# Reading a nanobody interface with 8-oxo-dGTP diphosphatase

The starting design was a 121-residue nanobody directed at 8-oxo-dGTP diphosphatase. Every structure and binding outcome here came from computation, not experiment. Residues are numbered sequentially along each chain, without an antibody numbering scheme.

Target sequence: MTQETIPQPNNTHSENNPVGRFMVAVGAVIVQEETKKILITQRANSQDWHPNEWEITYGRIAQHEDPHTGLRREVSEEIGITDLTIQHVLRVWHMYRGPQTAENDLIGITFVCTTAVQDVSLSHEHKAYRWVTPQEALQLISIEGIRKDIELYMQSA

Starting nanobody: EVQLVESGGGLVQAGGSLRLSCAASGRIFSDLTMGWFRQAPGKERTFVARINWETGRTYYADSVKGRFTISRDNAKNTVYLQMNSLKPEDTAIYYCAAYLDEPFRASTLYWGQGTQVTVSS

The two are predicted to dock like this:
């Protein structure tokens, strides 16, 4: 989806649903065990929002999928790493993935993860990858939510 | 909710300058990113510049780097776009936008009504 979202009149009511339903996304600050560098990937040129920008691995989990299972699946699918060790939760965050409606409501969970490998096999959604120091990542990454994850990782040394 | 009102547009000769303002009202989050987009006649709306409300970090489209400067005044809840060395191709309706700049495509977008900028030779 490449089209810009144009603001709509807000007619959303939540009056009769005390229990929310959310999409869930998981993300990974992936640290290479020997070098301590973290993995960043560059978005494909075809994107209409933030094309060619650098990011870390994120993805939505499926209905009924455990977050750790989903994280391992997303990492394997997007970058080909299969030996992922999930260390701990780094940040929990909230967004709407689209207009501010119940069906777009999303909770994100970023984890710190480690891997013993350096070989990356990118999906077509990304055109490049680098292993970089966290400081180098902050020179390349402009998306504020991702920068927050990297800054928090740096603080938790 | 955030409400955005742009001002400062107008007619200017090539090589001239204009300063756009975007006054924000309502609930403002510290993680909010504010930005400018523009839409030329017959074209789709495109990114111009953005600034993070809390940190002041900025990013610019390549077509405007060195000529445009985005800034903010947190006390006045206002974002500015200083446009120098204007060219006829800068002619467009300029829209202010506010959103959370998270890993996925921006999902919370507030738009102003737009202000016309016309650059004549």
């Amino acid at each position: 989806m490449t089209q810009e979202t144009i603001p709509q009149p807000n007619n959303t009511h939540s009056e009769n649903n005390p229990v929310g339903r959310f999409m869930v996304a998981v993300g990974a600050v992936i640290v290479q065990e020997e070098t301590k560098k973290i993995l960043i990937t560059q978005r494909a040129n075809s994107q209409d929002w933030h094309p060619n920008e650098w990011e870390i691995t994120y993805g939505r989990i499926a209905q009924h999928e455990d977050p750790h299972t989903g994280l391992r699946r997303e990492v394997s699918e997007e970058i080909g790493i299969t030996d992922l060790t999930i260390q701990h939760v780094l940040r929990v965050w909230h967004m709407y993935r689209g207009p501010q409606t119940a069906e777009n409501d999303l909770i994100g969970i970023t984890f710190v993860c480690t891997t013993a490998v350096q070989d990356v096999s990118l999906s077509h959604e990304h055109k490049a990858y680098r292993w970089v120091t966290p400081q180098e990542a902050l020179q390349l990454i402009s998306i504020e939510g991702i920068r927050k994850d990297i800054e928090l990782y740096m603080q938790s040394a | 909710e955030v409400q955005l009102v742009e001002s400062g547009g107008g007619l200017v000769q090539a090589g001239g300058s204009l300063r756009l303002s975007c006054a924000a009202s309502g609930r403002i989050f510290s993680d909010l990113t504010m930005g400018w987009f523009r839409q030329a006649p017959g074209k789709e709306r495109t990114f111009v510049a953005r600034i993070n409300w809390e940190t002041g970090r900025t990013y610019y489209a390549d077509s405007v780097k060195g000529r445009f400067t985005i800034s903010r005044d947190n006390a006045k809840n206002t974002v500015y776009l200083q446009m120098n060395s204007l060219k006829p191709e800068d002619t467009a309706i300029y829209y202010c936008a506010a959103y959370l700049d998270e890993p996925f495509r921006a999902s919370t977008l507030y738009w102003g009504q737009g202000t016309q900028v016309t650059v004549s030779s």

The binder sat mainly on its CDR2 and CDR3 loops. In CDR3, P103 and F104 lay against a largely hydrophobic target surface including Y58, W93 and M95, while D101 hydrogen-bonded to the backbone of target E144 and G145 at the start of a helix. Binder F37, Y99, R105 and A106 gathered around target W49. Salt bridges joined binder R50, R57, E102 and R105 to target E53, E144, R91 and D48, respectively.

Each trial changed the binder and was compared with the best design so far, called the reference.

## 1. A106P

A106P, in CDR3, was predicted to be beneficial and entered the reference. Both alanine and proline rested against target W49, so the contacts alone did not explain the gain. Proline may have stiffened the loop while offering the indole ring more nonpolar surface.

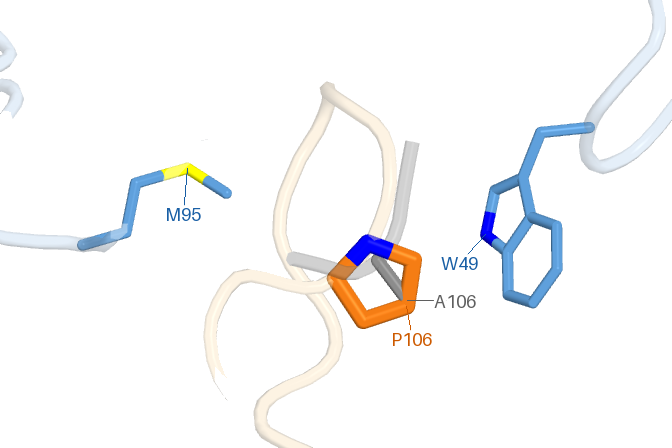
A106P beside target W49 and M95, with the old side chain gray, the new one orange and target residues blue. Here and below, any dashes link polar atoms that lie close in one sampled model; the text goes by what most predictions agree on, which may be fewer bonds.

## 2. R50Y

With R50Y in CDR2, predicted affinity fell. The arginine had hydrogen-bonded to target H50 and S142 and paired with E53. Tyrosine still touched that histidine and bonded to the S142 backbone, but could not form the salt bridge. A new hydrogen bond from binder Y59 to target E53 apparently did not compensate.

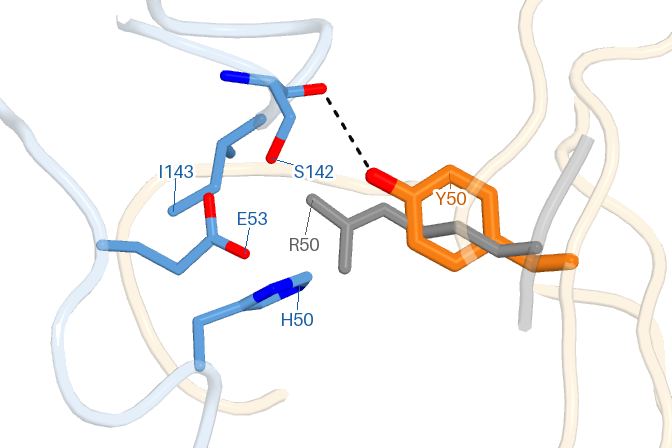
R50Y with target H50, E53, S142 and I143.

## 3. Y59D and D101E

Y59D and D101E together were computed to be highly unfavorable, leaving no reliable binding arrangement. Binder Y59 had leaned on target E53 and S142, where aspartate risked charge repulsion. Lengthening binder D101 may also have disturbed its backbone bonds to target E144 and G145.

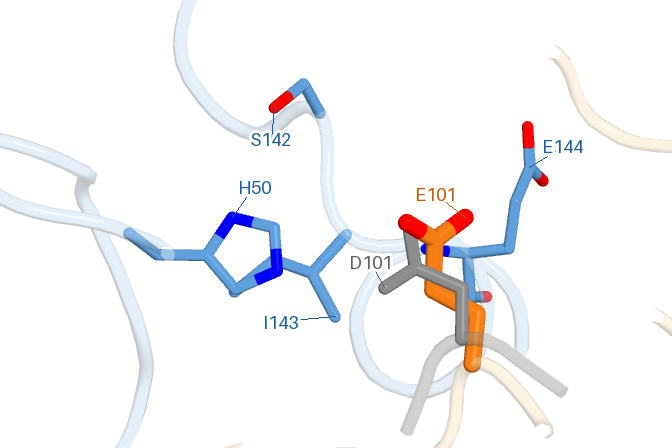
D101E with target H50, S142, I143 and E144.

## 4. R57F, Y59L, F104Y and T108P

Combining R57F, Y59L, F104Y and T108P gave a much poorer predicted binder that could not be placed with certainty. The changes removed binder R57's charge pairing with target E144, replaced the ring beside target E53, and added a hydroxyl near target Y58, W93 and M95. Binder T108 had made no lasting contact. No single cause could be identified.

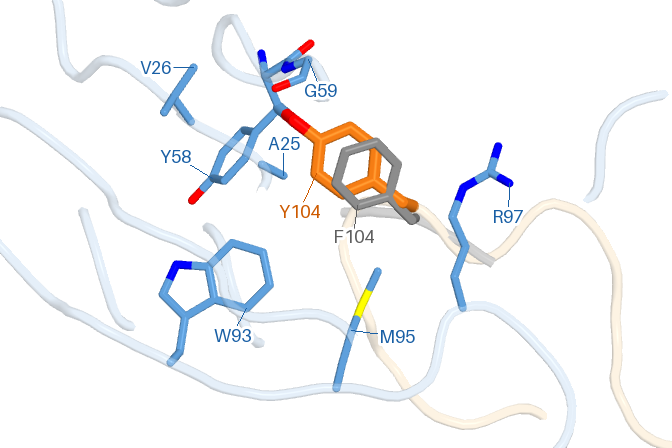
F104Y among target A25, Y58, G59, W93, M95 and R97.

## 5. D31Y, R50F, Y99E and F104E

The modelled interaction became far weaker with D31Y, R50F, Y99E and F104E, and no dependable complex emerged. Binder D31 and Y99 had contributed little direct contact. Likelier causes were the loss of binder R50's polar bonds and the charge introduced where F104 had covered hydrophobic target residues.

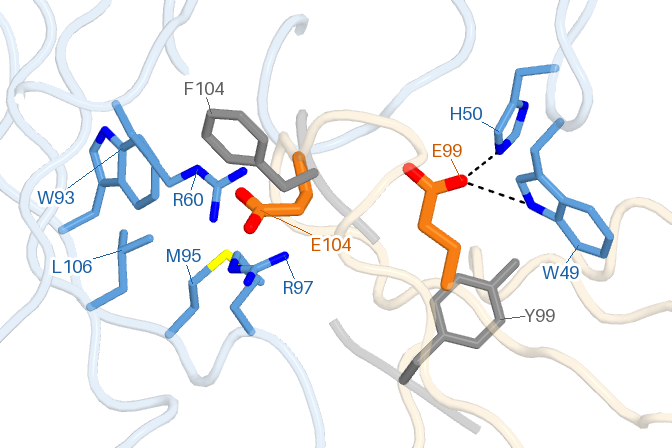
F104E and Y99E with target W49, H50, R60, W93, M95, R97 and L106.

## 6. P106W

P106W was predicted to be strongly deleterious, with no credible binding geometry. The spot beside target W49 had accepted alanine and proline, so tryptophan was probably too bulky, and it also gave up proline's backbone restraint.

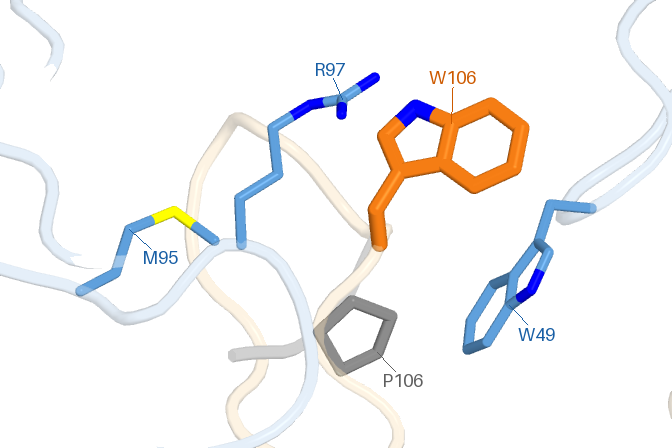
P106W with target W49, M95 and R97.

## 7. D101E and R105K

Predicted affinity dropped with D101E and R105K. Glutamate only grazed target E144 and G145, losing the aspartate's hydrogen bonds. Lysine kept neither the arginine's salt bridge to target D48 nor its contact with W49, and binder F104 left target M95. Both changes preserved charge, which suggested that shape and reach mattered.

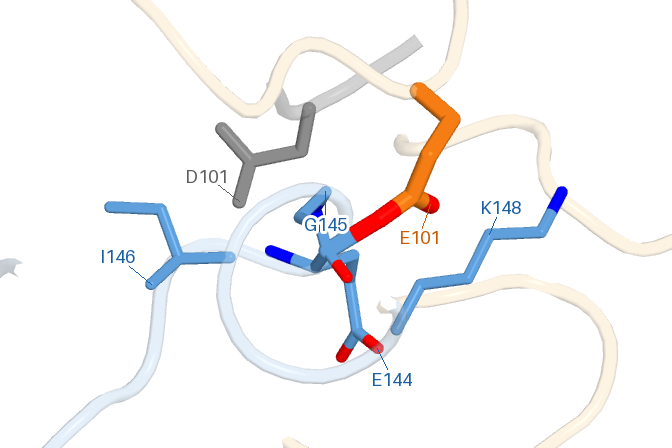
D101E near target E144, G145, I146 and K148, with the old binder overlaid on the new pose.

## 8. E102K and L109I

E102K with L109I was computed to be unfavorable. Reversing the charge at binder position 102 removed the salt bridge to target R91 and the contact with W93, leaving M95. Binder I109 met target W49 more fully than leucine had, but binder F37 lost it. Repulsion between the lysine and target R91 was a plausible cost.

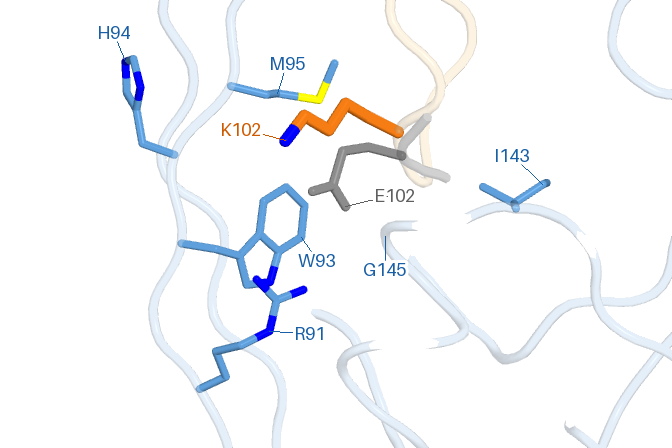
E102K with target R91, W93, H94, M95, I143 and G145.

## 9. D101T

D101T alone produced a far poorer predicted binder, with no trustworthy placement. Neutral, branched threonine probably could not reproduce aspartate's fit against the backbone at target E144 and G145. An acidic side chain often suits the start of a helix, where amide groups lack partners.

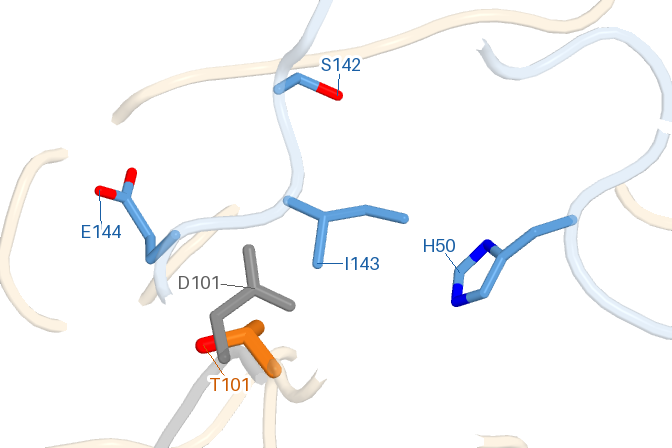
D101T with target H50, S142, I143 and E144.

## 10. R105G and T108V

R105G and T108V made the modelled interaction much stronger, and both joined the reference. Glycine gave up the salt bridge to target D48 and only brushed W49 and M95. Binder position 108, previously without a stable contact, made a backbone hydrogen bond to target Q100.

In CDR2, binder N52, Y59 and R50 gained hydrogen bonds to target E144, E53 and the S142 backbone, respectively, although R50 lost its salt bridge. A more flexible CDR3 may have let the binder settle differently, but neither change was tested alone.

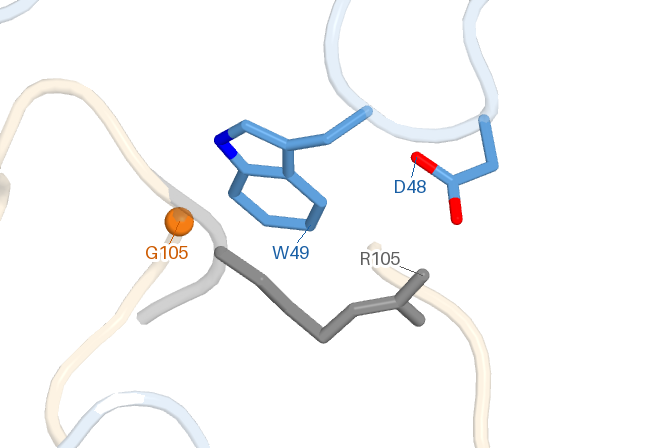
R105G beside target D48 and W49.

## 11. S107T

With S107T, predicted affinity fell sharply. Threonine kept serine's hydrogen bond to the backbone of target Y96 but leaned on Y96 instead of M95. Binder R50 regained its salt bridge, while binder N52 lost its bond to target E144 and binder F104 left target L106. The added methyl may have shifted the loop unhelpfully in this sequence context.

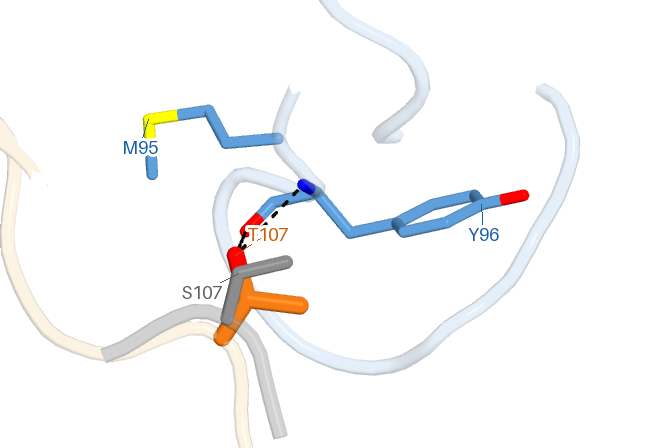
S107T beside target M95 and Y96.

## 12. R50W and P106L

R50W plus P106L was predicted to be severely deleterious. Tryptophan touched target E144 in place of arginine's hydrogen bonds to S142. Leucine scarcely reached target W49, binder F37 lost that ring too, and binder V108's bond to target Q100 disappeared. Larger nonpolar side chains again seemed ill suited to these positions.

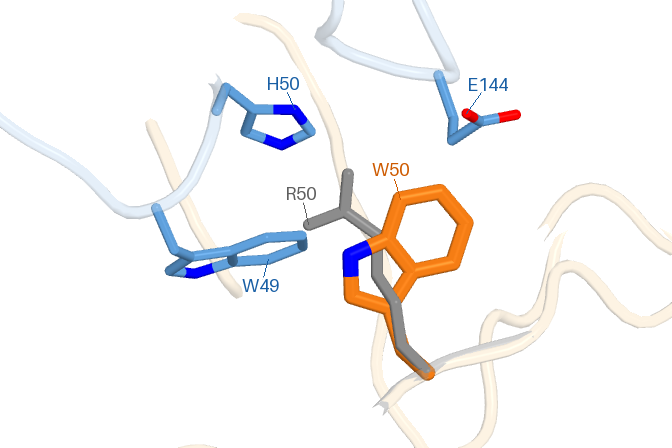
R50W near target W49, H50 and E144, with the old binder overlaid on the new pose.

## 13. R57P, L100G, E102Q and S107V

R57P, L100G, E102Q and S107V were computed to be very unfavorable together, and no convincing complex formed. They removed the charges facing target E144 and R91 and the hydroxyl near the backbone of target Y96. Binder L100 had only skimmed target H94, but the new glycine and proline could also have reshaped both loops.

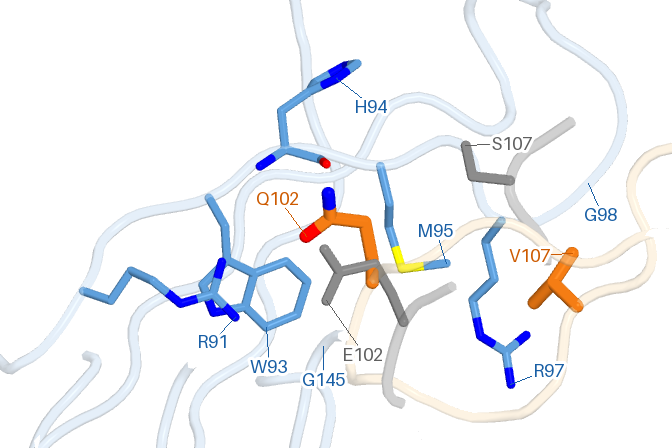
E102Q and S107V with target R91, W93, H94, M95, R97 and G98.

## 14. T33V, N52H, P103V and S107T

T33V, N52H, P103V and S107T yielded a better predicted binder, which became the reference. Binder V33 stayed marginal, and binder H52 touched target E144 without asparagine's hydrogen bond. Binder V103 kept proline's contacts with target Y58, W93 and I146, while binder T107 bonded to the target's Y96 backbone and touched Y96 and Q100.

Binder R50 recovered target E53, and binder D62 and D101 gained hydrogen bonds to target N52 and H50. Losses included binder E102's salt bridge. Since S107T alone had been deleterious in the model, its companions evidently offset or altered its effect, though none could be credited individually.

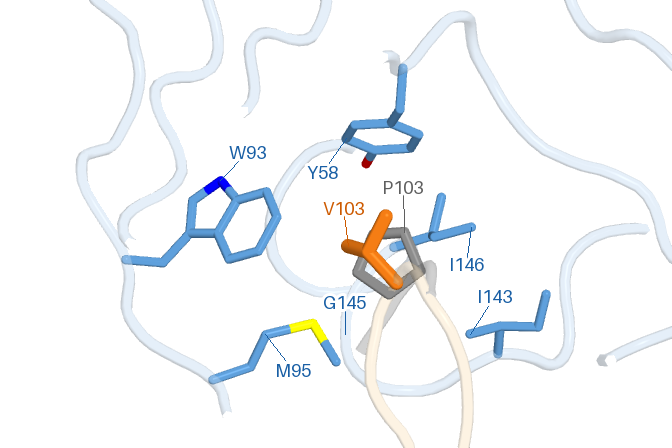
P103V with target Y58, W93, M95, I143, G145 and I146.

## 15. L32Y and L100I

The modelled interaction weakened with L32Y and L100I. Neither position held a persistent target contact before or after, so the effect was presumably indirect. Binder D31 lost its salt bridge to target K148 and binder D62 its bond to target N52, although binder E102 regained target R91 and W93.

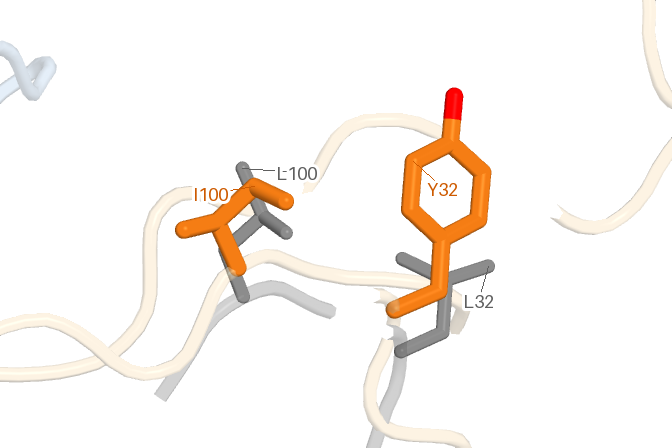
L32Y and L100I, with no target residue close enough to draw.

## 16. H52R and L109I

H52R with L109I lowered predicted affinity greatly. Arginine formed a salt bridge with target E144, which histidine had simply touched, while isoleucine lost leucine's faint contact with target Q100. Binder D62, F104 and T107 lost interactions with target N52, G59 and Y96, respectively. The new charge pair may have come at the expense of the wider fit.

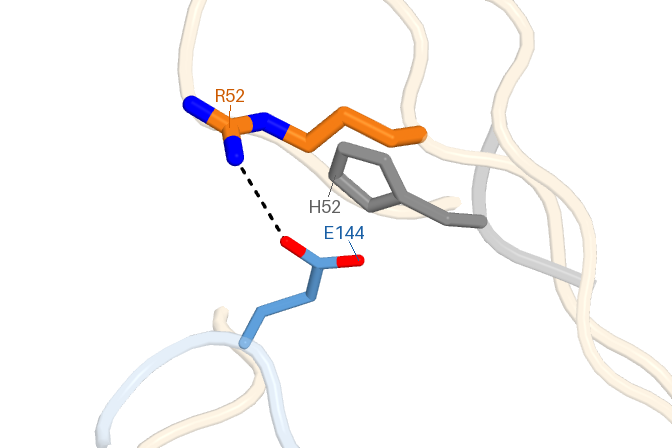
H52R beside target E144.

## The final design and what the predictions favor

The best design came from trial 14 and carried T33V, N52H, P103V, R105G, A106P, S107T and T108V. It was a far better predicted binder than the start, with a confidently modelled interface.

Final nanobody: EVQLVESGGGLVQAGGSLRLSCAASGRIFSDLVMGWFRQAPGKERTFVARIHWETGRTYYADSVKGRFTISRDNAKNTVYLQMNSLKPEDTAIYYCAAYLDEVFGPTVLYWGQGTQVTVSS

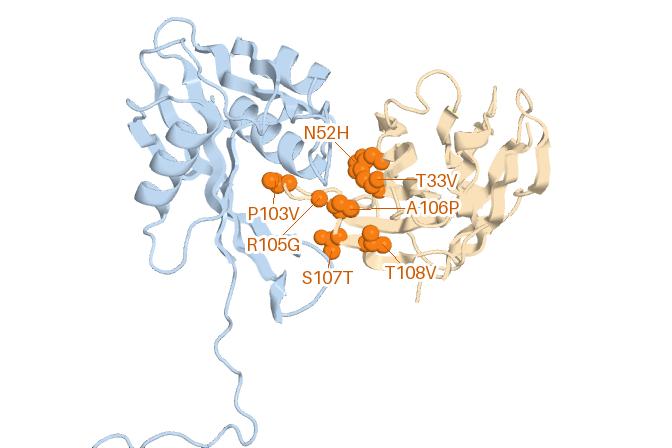
The final complex, with the target pale blue, the binder pale orange and side chains that differ from the start as orange spheres.

The predictions favored a CDR3 with aspartate at 101 against the start of the target's E144 helix, a compact nonpolar residue at 103, and phenylalanine at 104 over target Y58, W93 and M95. Proline suited binder position 106 beside target W49, and glycine at 105 with valine at 108 worked as a pair. Binder position 107 used a hydroxyl-bearing residue near the backbone of target Y96, with threonine appearing in an improved design only alongside other changes.

In CDR2, the favored designs kept R50 near target E53 and S142, Y59 against the same pair, and R57 opposite target E144. Support for Y59, R57 and F104 came only from combined changes.

The predictions argued against replacing binder D101, putting aromatics at 50, enlarging 106 or, less directly, making 102 positive. Salt bridges alone were a poor guide, since both later improvements shed some and trial 16 added some while predicted affinity fell.